The target is a PepSY-like domain-containing protein from Phaeodactylibacter sp., with this sequence: MKRYALLGILALFAGALLAQEEVPAVVEAAFAAHFPGAGFIEWEDVKDGIYEVDFEQDGKDMMAKFDADGNWVETEIEITETELPEAVWKAITAQFAGYSIDKVETEATTERPLAYKVRLKQKHAEVKVTFSTDGEILKKKEKSGE

The binder is a 75-residue helical miniprotein that starts as: SMEELKKLGSTLMSILSDLAGAGDIPGLEEQKPIAEAKIKELKESGEDNEMTLKIYQRYLKIVIAAIEMLKKAQQ

Predicted complex (target, then binder):
């Protein structure tokens, strides 16, 4: 286990690189303040000064990002497909016929308070699409499987 | 024991999250001398309590950071 979901227990020695386990105290403080009651906390490797944490809150899988000063950057929340806006559901049906929905998340950032990330799968293809609440495609990333 | 260390960490992080999430600077300020006293006690005991000491030292650092972060946000 490269990362250890610790509430301050053994974060330093969970079989991960020491640099991975040295999250700035201000970042951990910001996380604690933003997500009280979070469990199964697992910090990812730092990338470009951005600290990413995976956790559970209110029975949902979540991810958040903070910069090195503890400023919030992004939150993602896994939801069910029944929680998708009708407009997003219509866009999927119209533009991705034959794909099944594999995973749905909300995405909040400082620039956009709500978008929907949907992972769509077909026999040999996977597409990640980010939709606005009105069903407009904001971002699309395709991966052709072998 | 590992189970006792996990319970300690969970308890401290729960205290931190409740206080920081509520913006309770006075409560966080009260945690500083509590953590400092535990750190002193563990260092003076002479017993093999390295992991417990590390937990309290980290807790203190996060409490201090939470106070500074909350004071800045109240400007």
């Amino acid at each position: 286990m490269k990362r250890y979901a610790l509430l301050g227990i053994l974060a330093l020695f969970a079989g991960a690189l020491l640099a991975q386990e040295e999250v700035p105290a201000v970042v951990e403080a910001a996380f604690a303040a933003h997500f009280p009651g979070a469990g199964f906390i697992e910090w990812e490797d730092v990338k470009d000064g951005i600290y990413e944490v995976d956790f559970e809150q209110d029975g949902k899988d979540m991810m958040a990002k903070f910069d090195a000063d503890g400023n919030w950057v992004e939150t993602e929340i896994e939801i069910t497909e029944t929680e998708l806006p009708e407009a997003v559901w219509k866009a999927i049906t119209a533009q991705f016929a034959g794909y099944s929905i594999d995973k749905v998340e909300t995405e909040a950032t400082t620039e956009r308070p709500l978008a929907y990330k949907v992972r769509l799968k077909q026999k040999h293809a996977e597409v990640k699409v980010t939709f606005s609440t009105d069903g407009e495609i904001l971002k699309k990333k395709e991966k052709s499987g072998e | 024991s590992m189970e006792e260390l996990k319970k300690l960490g969970s308890t401290l992080m729960s205290i931190l999250s409740d206080l920081a999430g509520a913006g309770d600077i006075p409560g966080l300020e009260e945690q500083k001398p509590i953590a400092e006293a535990k750190i002193k006690e563990l260092k003076e005991s002479g017993e093999d309590n390295e992991m417990t000491l590390k937990i309290y030292q980290r807790y203190l650092k996060i409490v201090i950071a939470a106070i500074e972060m909350l004071k800045k946000a109240q400007q």

The site centers on a target helix that exposes A25, V26, A29, A30, A32 and A33, a mostly nonpolar face with acidic E28 alongside. Binder helix 1 meets it through L16 and A20, and helix 3 through R58, I62, A65 and M69, while binder M51 rests on target L10. All structures and effects here are predicted, with no measured binding data behind them. Each trial edits the best binder so far, called the template.

## Trial 1: M2I, G21E, R58L

What is modeled here is M2I, G21E and R58L together, and they appear to impair binding severely. Binder R58, on helix 3, forms a salt bridge with target E28 and a hydrogen bond to the target's V23 backbone, and leucine can do neither. That is a plausible cause, but G21E also puts a charge beside target A33. Binder M2 has no steady contact to lose.

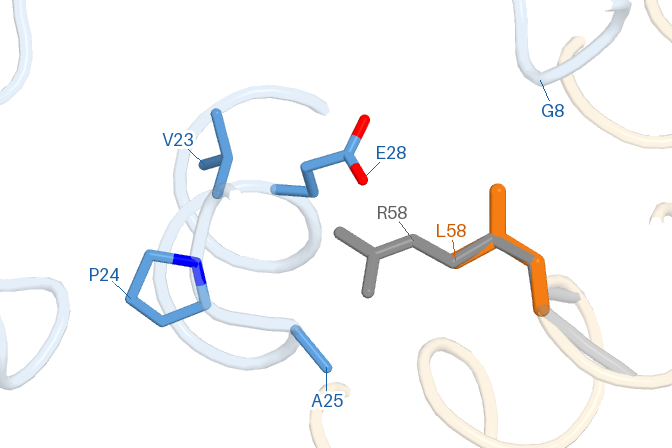
R58L, laid onto the template's pose near target V23 and E28, with the old side chain gray, the new one orange and target residues blue. Each close-up shows one of several predicted models, with close polar atoms joined by dashes; a bond that most other predictions lack is treated as absent in the text.

## Trial 2: G9F, I62L

The G9F, I62L variant is predicted to be a much weaker binder than the template, and it cannot be placed reliably. Binder I62 packs against target A25, E28 and A29. Leucine branches differently and may fit there less well, although the ring added at position 9 on helix 1 could also be responsible.

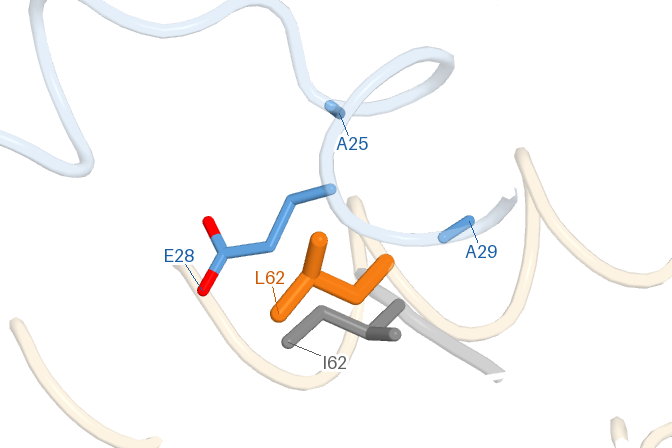
I62L beside target A25, E28 and A29.

## Trial 3: G9A

G9A is predicted to be unfavorable for binding. Binder G9 has no steady target contact, yet one added methyl group leaves the pose uncertain. The contacts do not explain this.

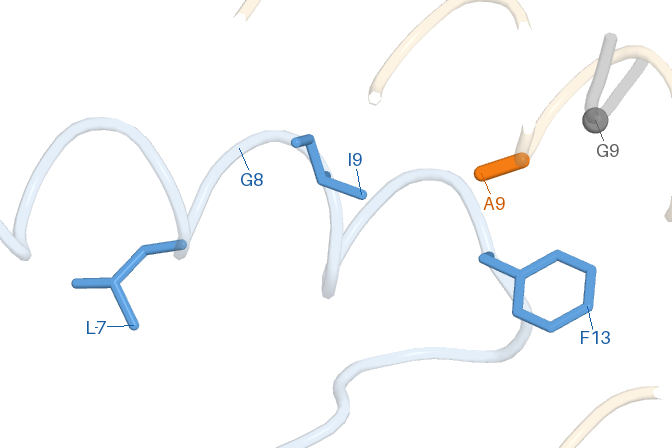
G9A with target L7, G8, I9 and F13.

## Trial 4: I62R, A66V

Introduce I62R and A66V and what you get is a steep decline in predicted binding. A long, charged side chain replaces the compact hydrophobic one over target A25 and A29. One turn along, valine adds bulk where binder A66 grazes target A29. Either could keep the helices from seating together.

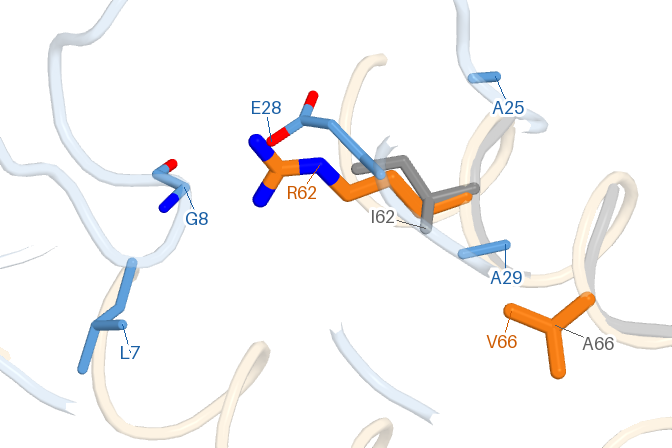
I62R and A66V, laid onto the template's pose near target A25, E28 and A29.

## Trial 5: G9M, S17N, A66M

Modeled together, G9M, S17N and A66M appear to impair binding greatly. Binder S17 brushes target A32, P36 and G37, and binder A66 lies by target A29. All three edits enlarge small residues, so crowding is possible, but G9M alone might account for a loss.

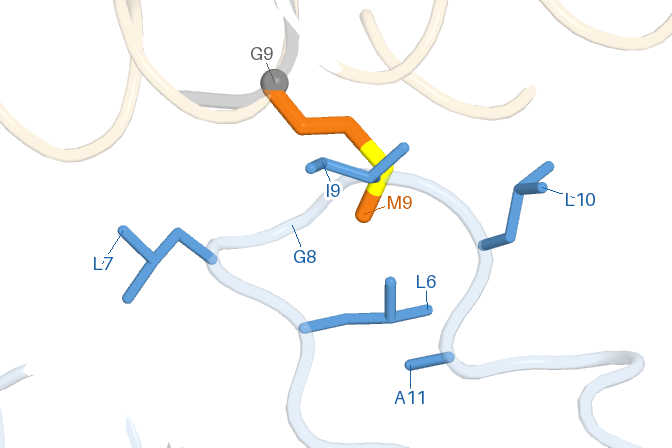
G9M, laid onto the template's pose near target L6 through A11.

## Trial 6: L5N

The L5N variant is predicted to be a stronger binder than the template. Leucine at this helix 1 position only skims target I9, and asparagine makes no steady contact. The pose shifts, and binder S17 now packs on target A32, so the benefit is probably indirect. L5N joins the template.

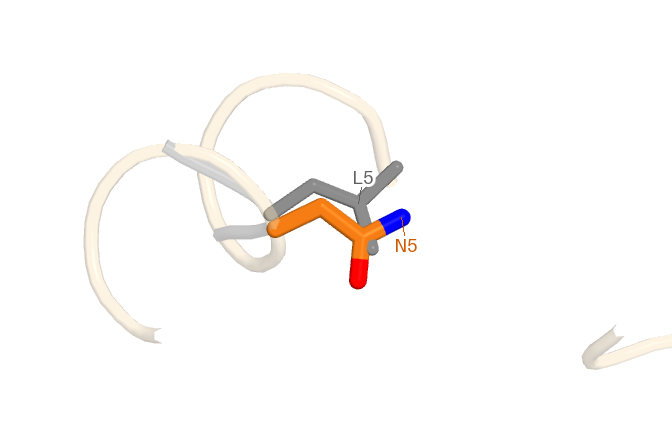
L5N, with the old binder laid onto the new pose and no target residue close enough to draw.

## Trial 7: K6R, I62G

K6R with I62G is predicted to be highly unfavorable for binding. K6R keeps the charge at a binder position without steady contact. I62G removes the whole side chain that covers target A25, E28 and A29, and glycine tends to destabilize helices, making it the likelier cause.

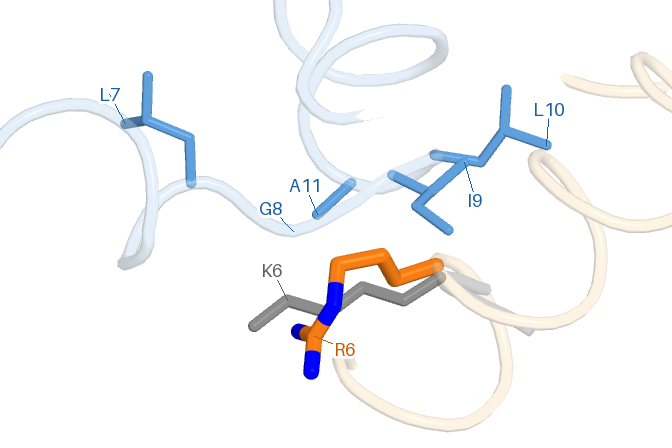
K6R, laid onto the template's pose near target L7 through A11.

## Trial 8: G9A

Introduce G9A into the template that now carries L5N, and predicted binding falls sharply. Again the glycine has no steady contact, and the variant finds no dependable pose. Position 9 may need to leave room for the target, but the contacts do not establish that.

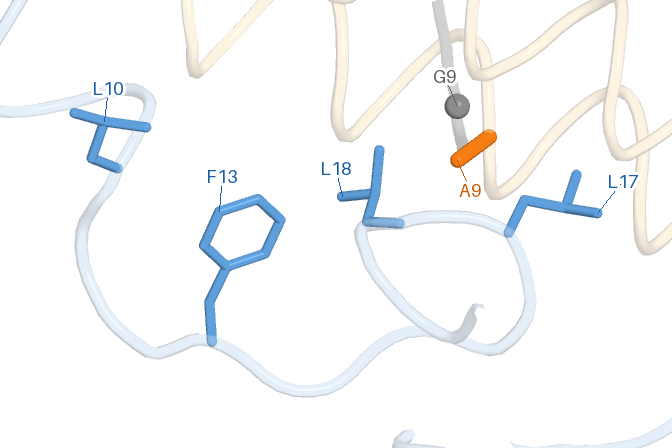
G9A with target L10, F13, L17 and L18.

## Trial 9: S17R, K54R, R58K

This trial models S17R, K54R and R58K, which appear to weaken binding drastically. Arginine is far larger than the serine nestled against target A32 and P36, and K54R alters a side chain resting on target L18. Lysine at 58 keeps the charge but lacks arginine's forked tip, which may be needed to engage both target E28 and the V23 backbone. These effects cannot be separated.

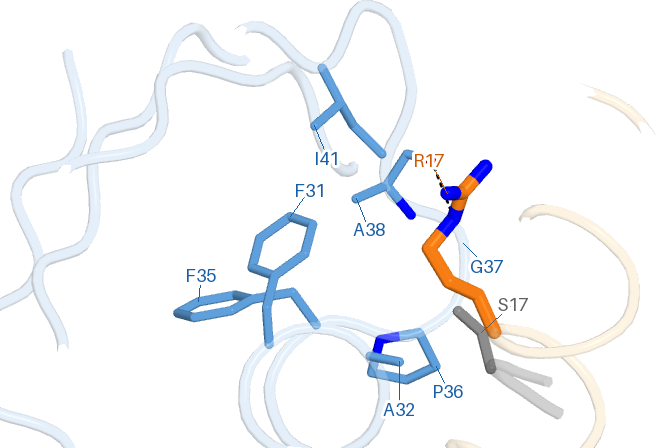
S17R near target A32, F35, P36 and G37.

## Trial 10: L16W, R58Y

Set against the template, the L16W, R58Y variant is expected to bind far more weakly. Tryptophan may be too large where binder L16 packs on target A32, and tyrosine cannot form the salt bridge to target E28.

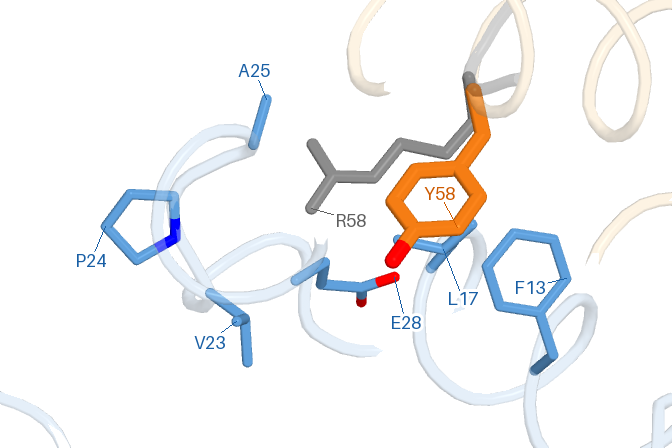
R58Y, laid onto the template's pose near target L17, V23, A25 and E28.

## Trial 11: P33A, M69L

P33A with M69L is predicted to be favorable for binding. Methionine at 69 packs on target A29 and A30, whereas leucine, in a shifted pose, packs on V26 and A30. Its shorter, branched side chain may suit this shallow nonpolar patch. Binder position 33 makes no steady contact before or after, but replacing proline could steady helix 2, so neither edit gets sole credit. Both are carried forward.

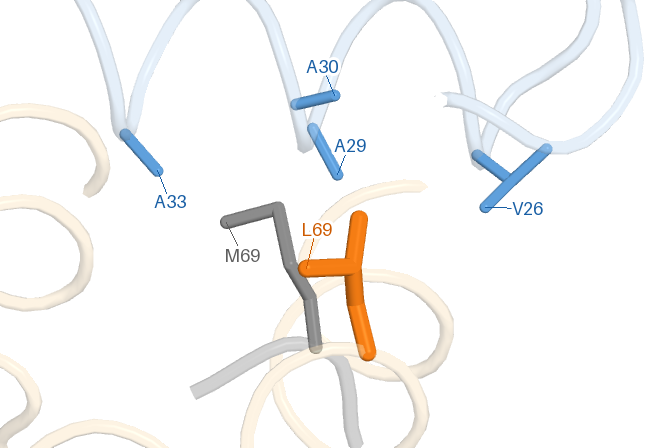
M69L beside target V26, A29, A30 and A33.

## Trial 12: G9S, L12N, L16F

Introduce G9S, L12N and L16F and the result is a large drop in predicted binding. Of these helix 1 residues, only L16 has a steady contact, with target A32, where a ring may fit poorly. L12N could loosen the binder's own packing, and G9S changes a glycine already seen to be sensitive.

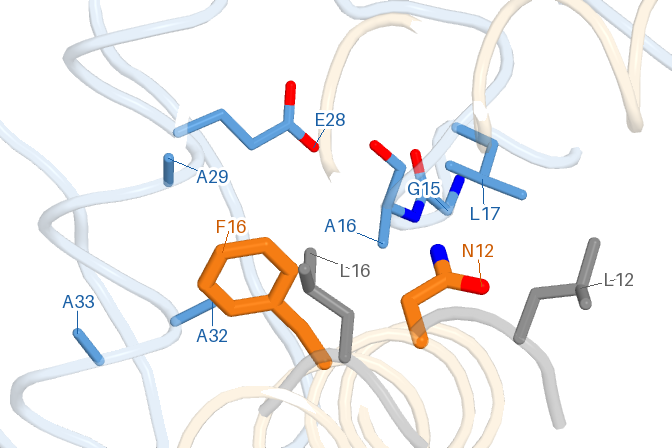
L16F and L12N, laid onto the template's pose near target L17, A29, A32 and A33.

## Trial 13: L69F

Modeled alone, L69F appears to impair binding severely. Leucine packs on target V26 and A30, while the phenylalanine variant has no trustworthy pose. Since methionine and leucine are both accommodated, the patch seems to prefer an aliphatic side chain to a broad, rigid ring.

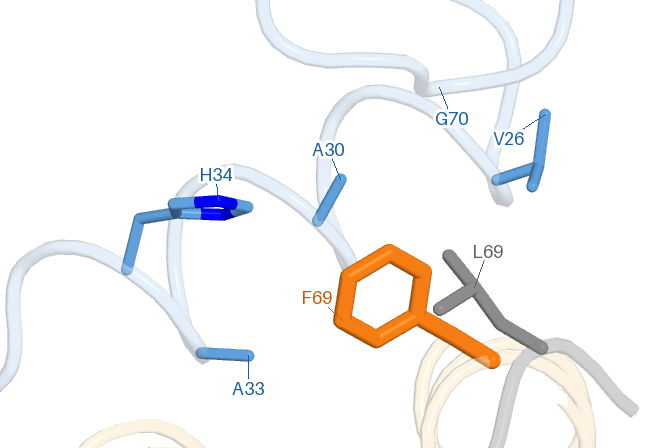
L69F near target V26, A30, A33 and H34.

## Trial 14: D18A, A66L

The D18A, A66L variant is predicted to be a much weaker binder than the template. Binder D18 only brushes target P36, and binder A66 does the same at target A29. As with valine and methionine, leucine at 66 may overfill a narrow gap, though none of these is tested alone.

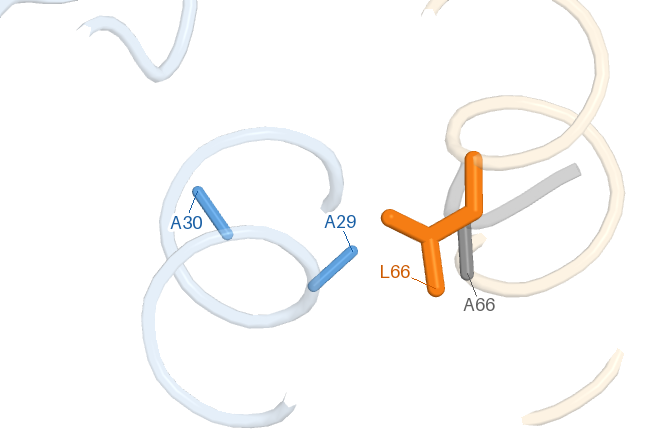
A66L, laid onto the template's pose near target A29 and A30.

## Trial 15: K6V, M51S, R58K

K6V, M51S and R58K together are predicted to be very unfavorable for binding. In this template, binder K6 packs on target F13 and binder M51 has no steady contact. Valine may not reach F13, and lysine at 58 again puts the paired contacts with target V23 and E28 at risk.

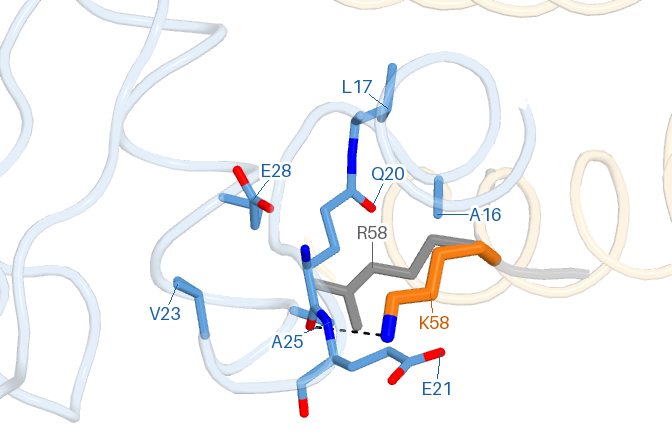
R58K near target V23, A25 and E28.

## Trial 16: S14E, G21S, K61E

Introduce S14E, G21S and K61E and predicted binding improves. The pose shifts, and where glycine only grazed target A33, serine at 21 packs on A33 and P36. A small side chain may fill that space neatly. Binder position 14 still has no steady contact, and 61 still just skims target A25. G21S makes the visible gain but is not isolated, and all three edits enter the template.

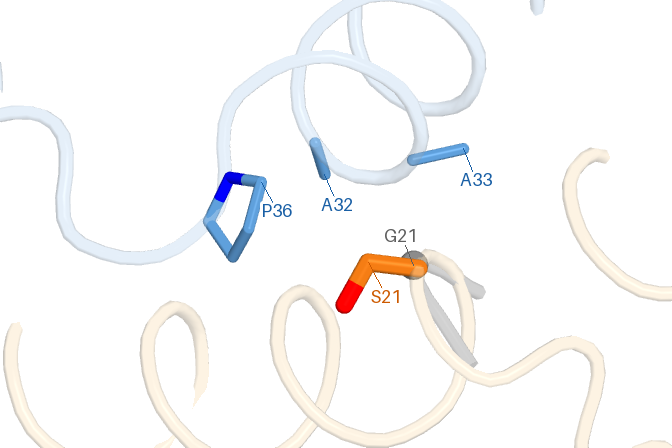
G21S beside target A32, A33 and P36.

## Trial 17: K6Q

What is modeled here is K6Q, and it appears to leave binding about the same. Binder K6 has no steady contact in this template, and glutamine only brushes target F13 as the pose shifts. The positive charge seems dispensable here. The template keeps its lysine.

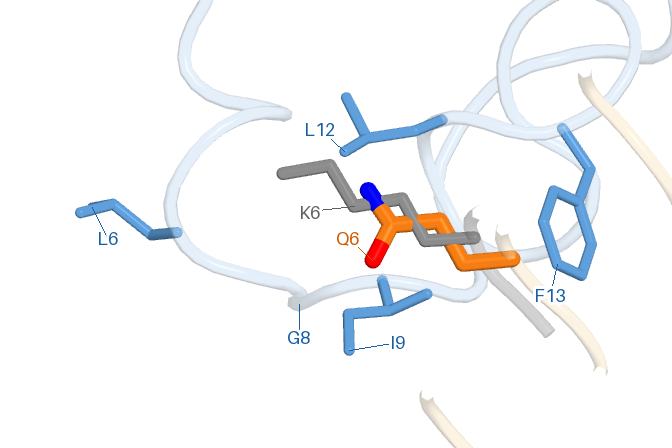
K6Q near target I9, L12 and F13.

## What the target wants

The best design comes from trial 16 and carries L5N, S14E, G21S, P33A, K61E and M69L. It is predicted to bind far better than the starting design, with a confidently modeled interface.

Its sequence is: SMEENKKLGSTLMEILSDLASAGDIPGLEEQKAIAEAKIKELKESGEDNEMTLKIYQRYLEIVIAAIELLKKAQQ

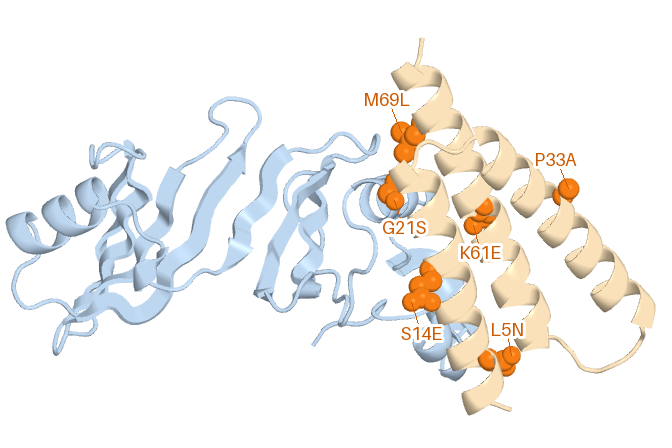
The final complex, with the target pale blue, the binder pale orange and side chains that differ from the start as orange spheres.

The predictions favor close, modestly sized packing against the target's alanine-rich helix. On binder helix 3, that means aliphatic I62 over target A25, E28 and A29, small A65 against A25 and V26, and L69 across V26, A29 and A30. Binder R58 supplies the polar anchor to target E28 and the V23 backbone. On helix 1, L16 packs on target A32, and small residues complete the face: S17 hydrogen-bonds to the A32 backbone, A20 meets A33, and S21 meets A33 and P36.

The clearest things to avoid, each predicted from single edits, are phenylalanine at binder position 69 and even alanine in place of G9. The predictions also disfavor replacing R58 or I62, putting aromatic rings at 16, and enlarging S17 or A66, though that evidence comes only from combined edits.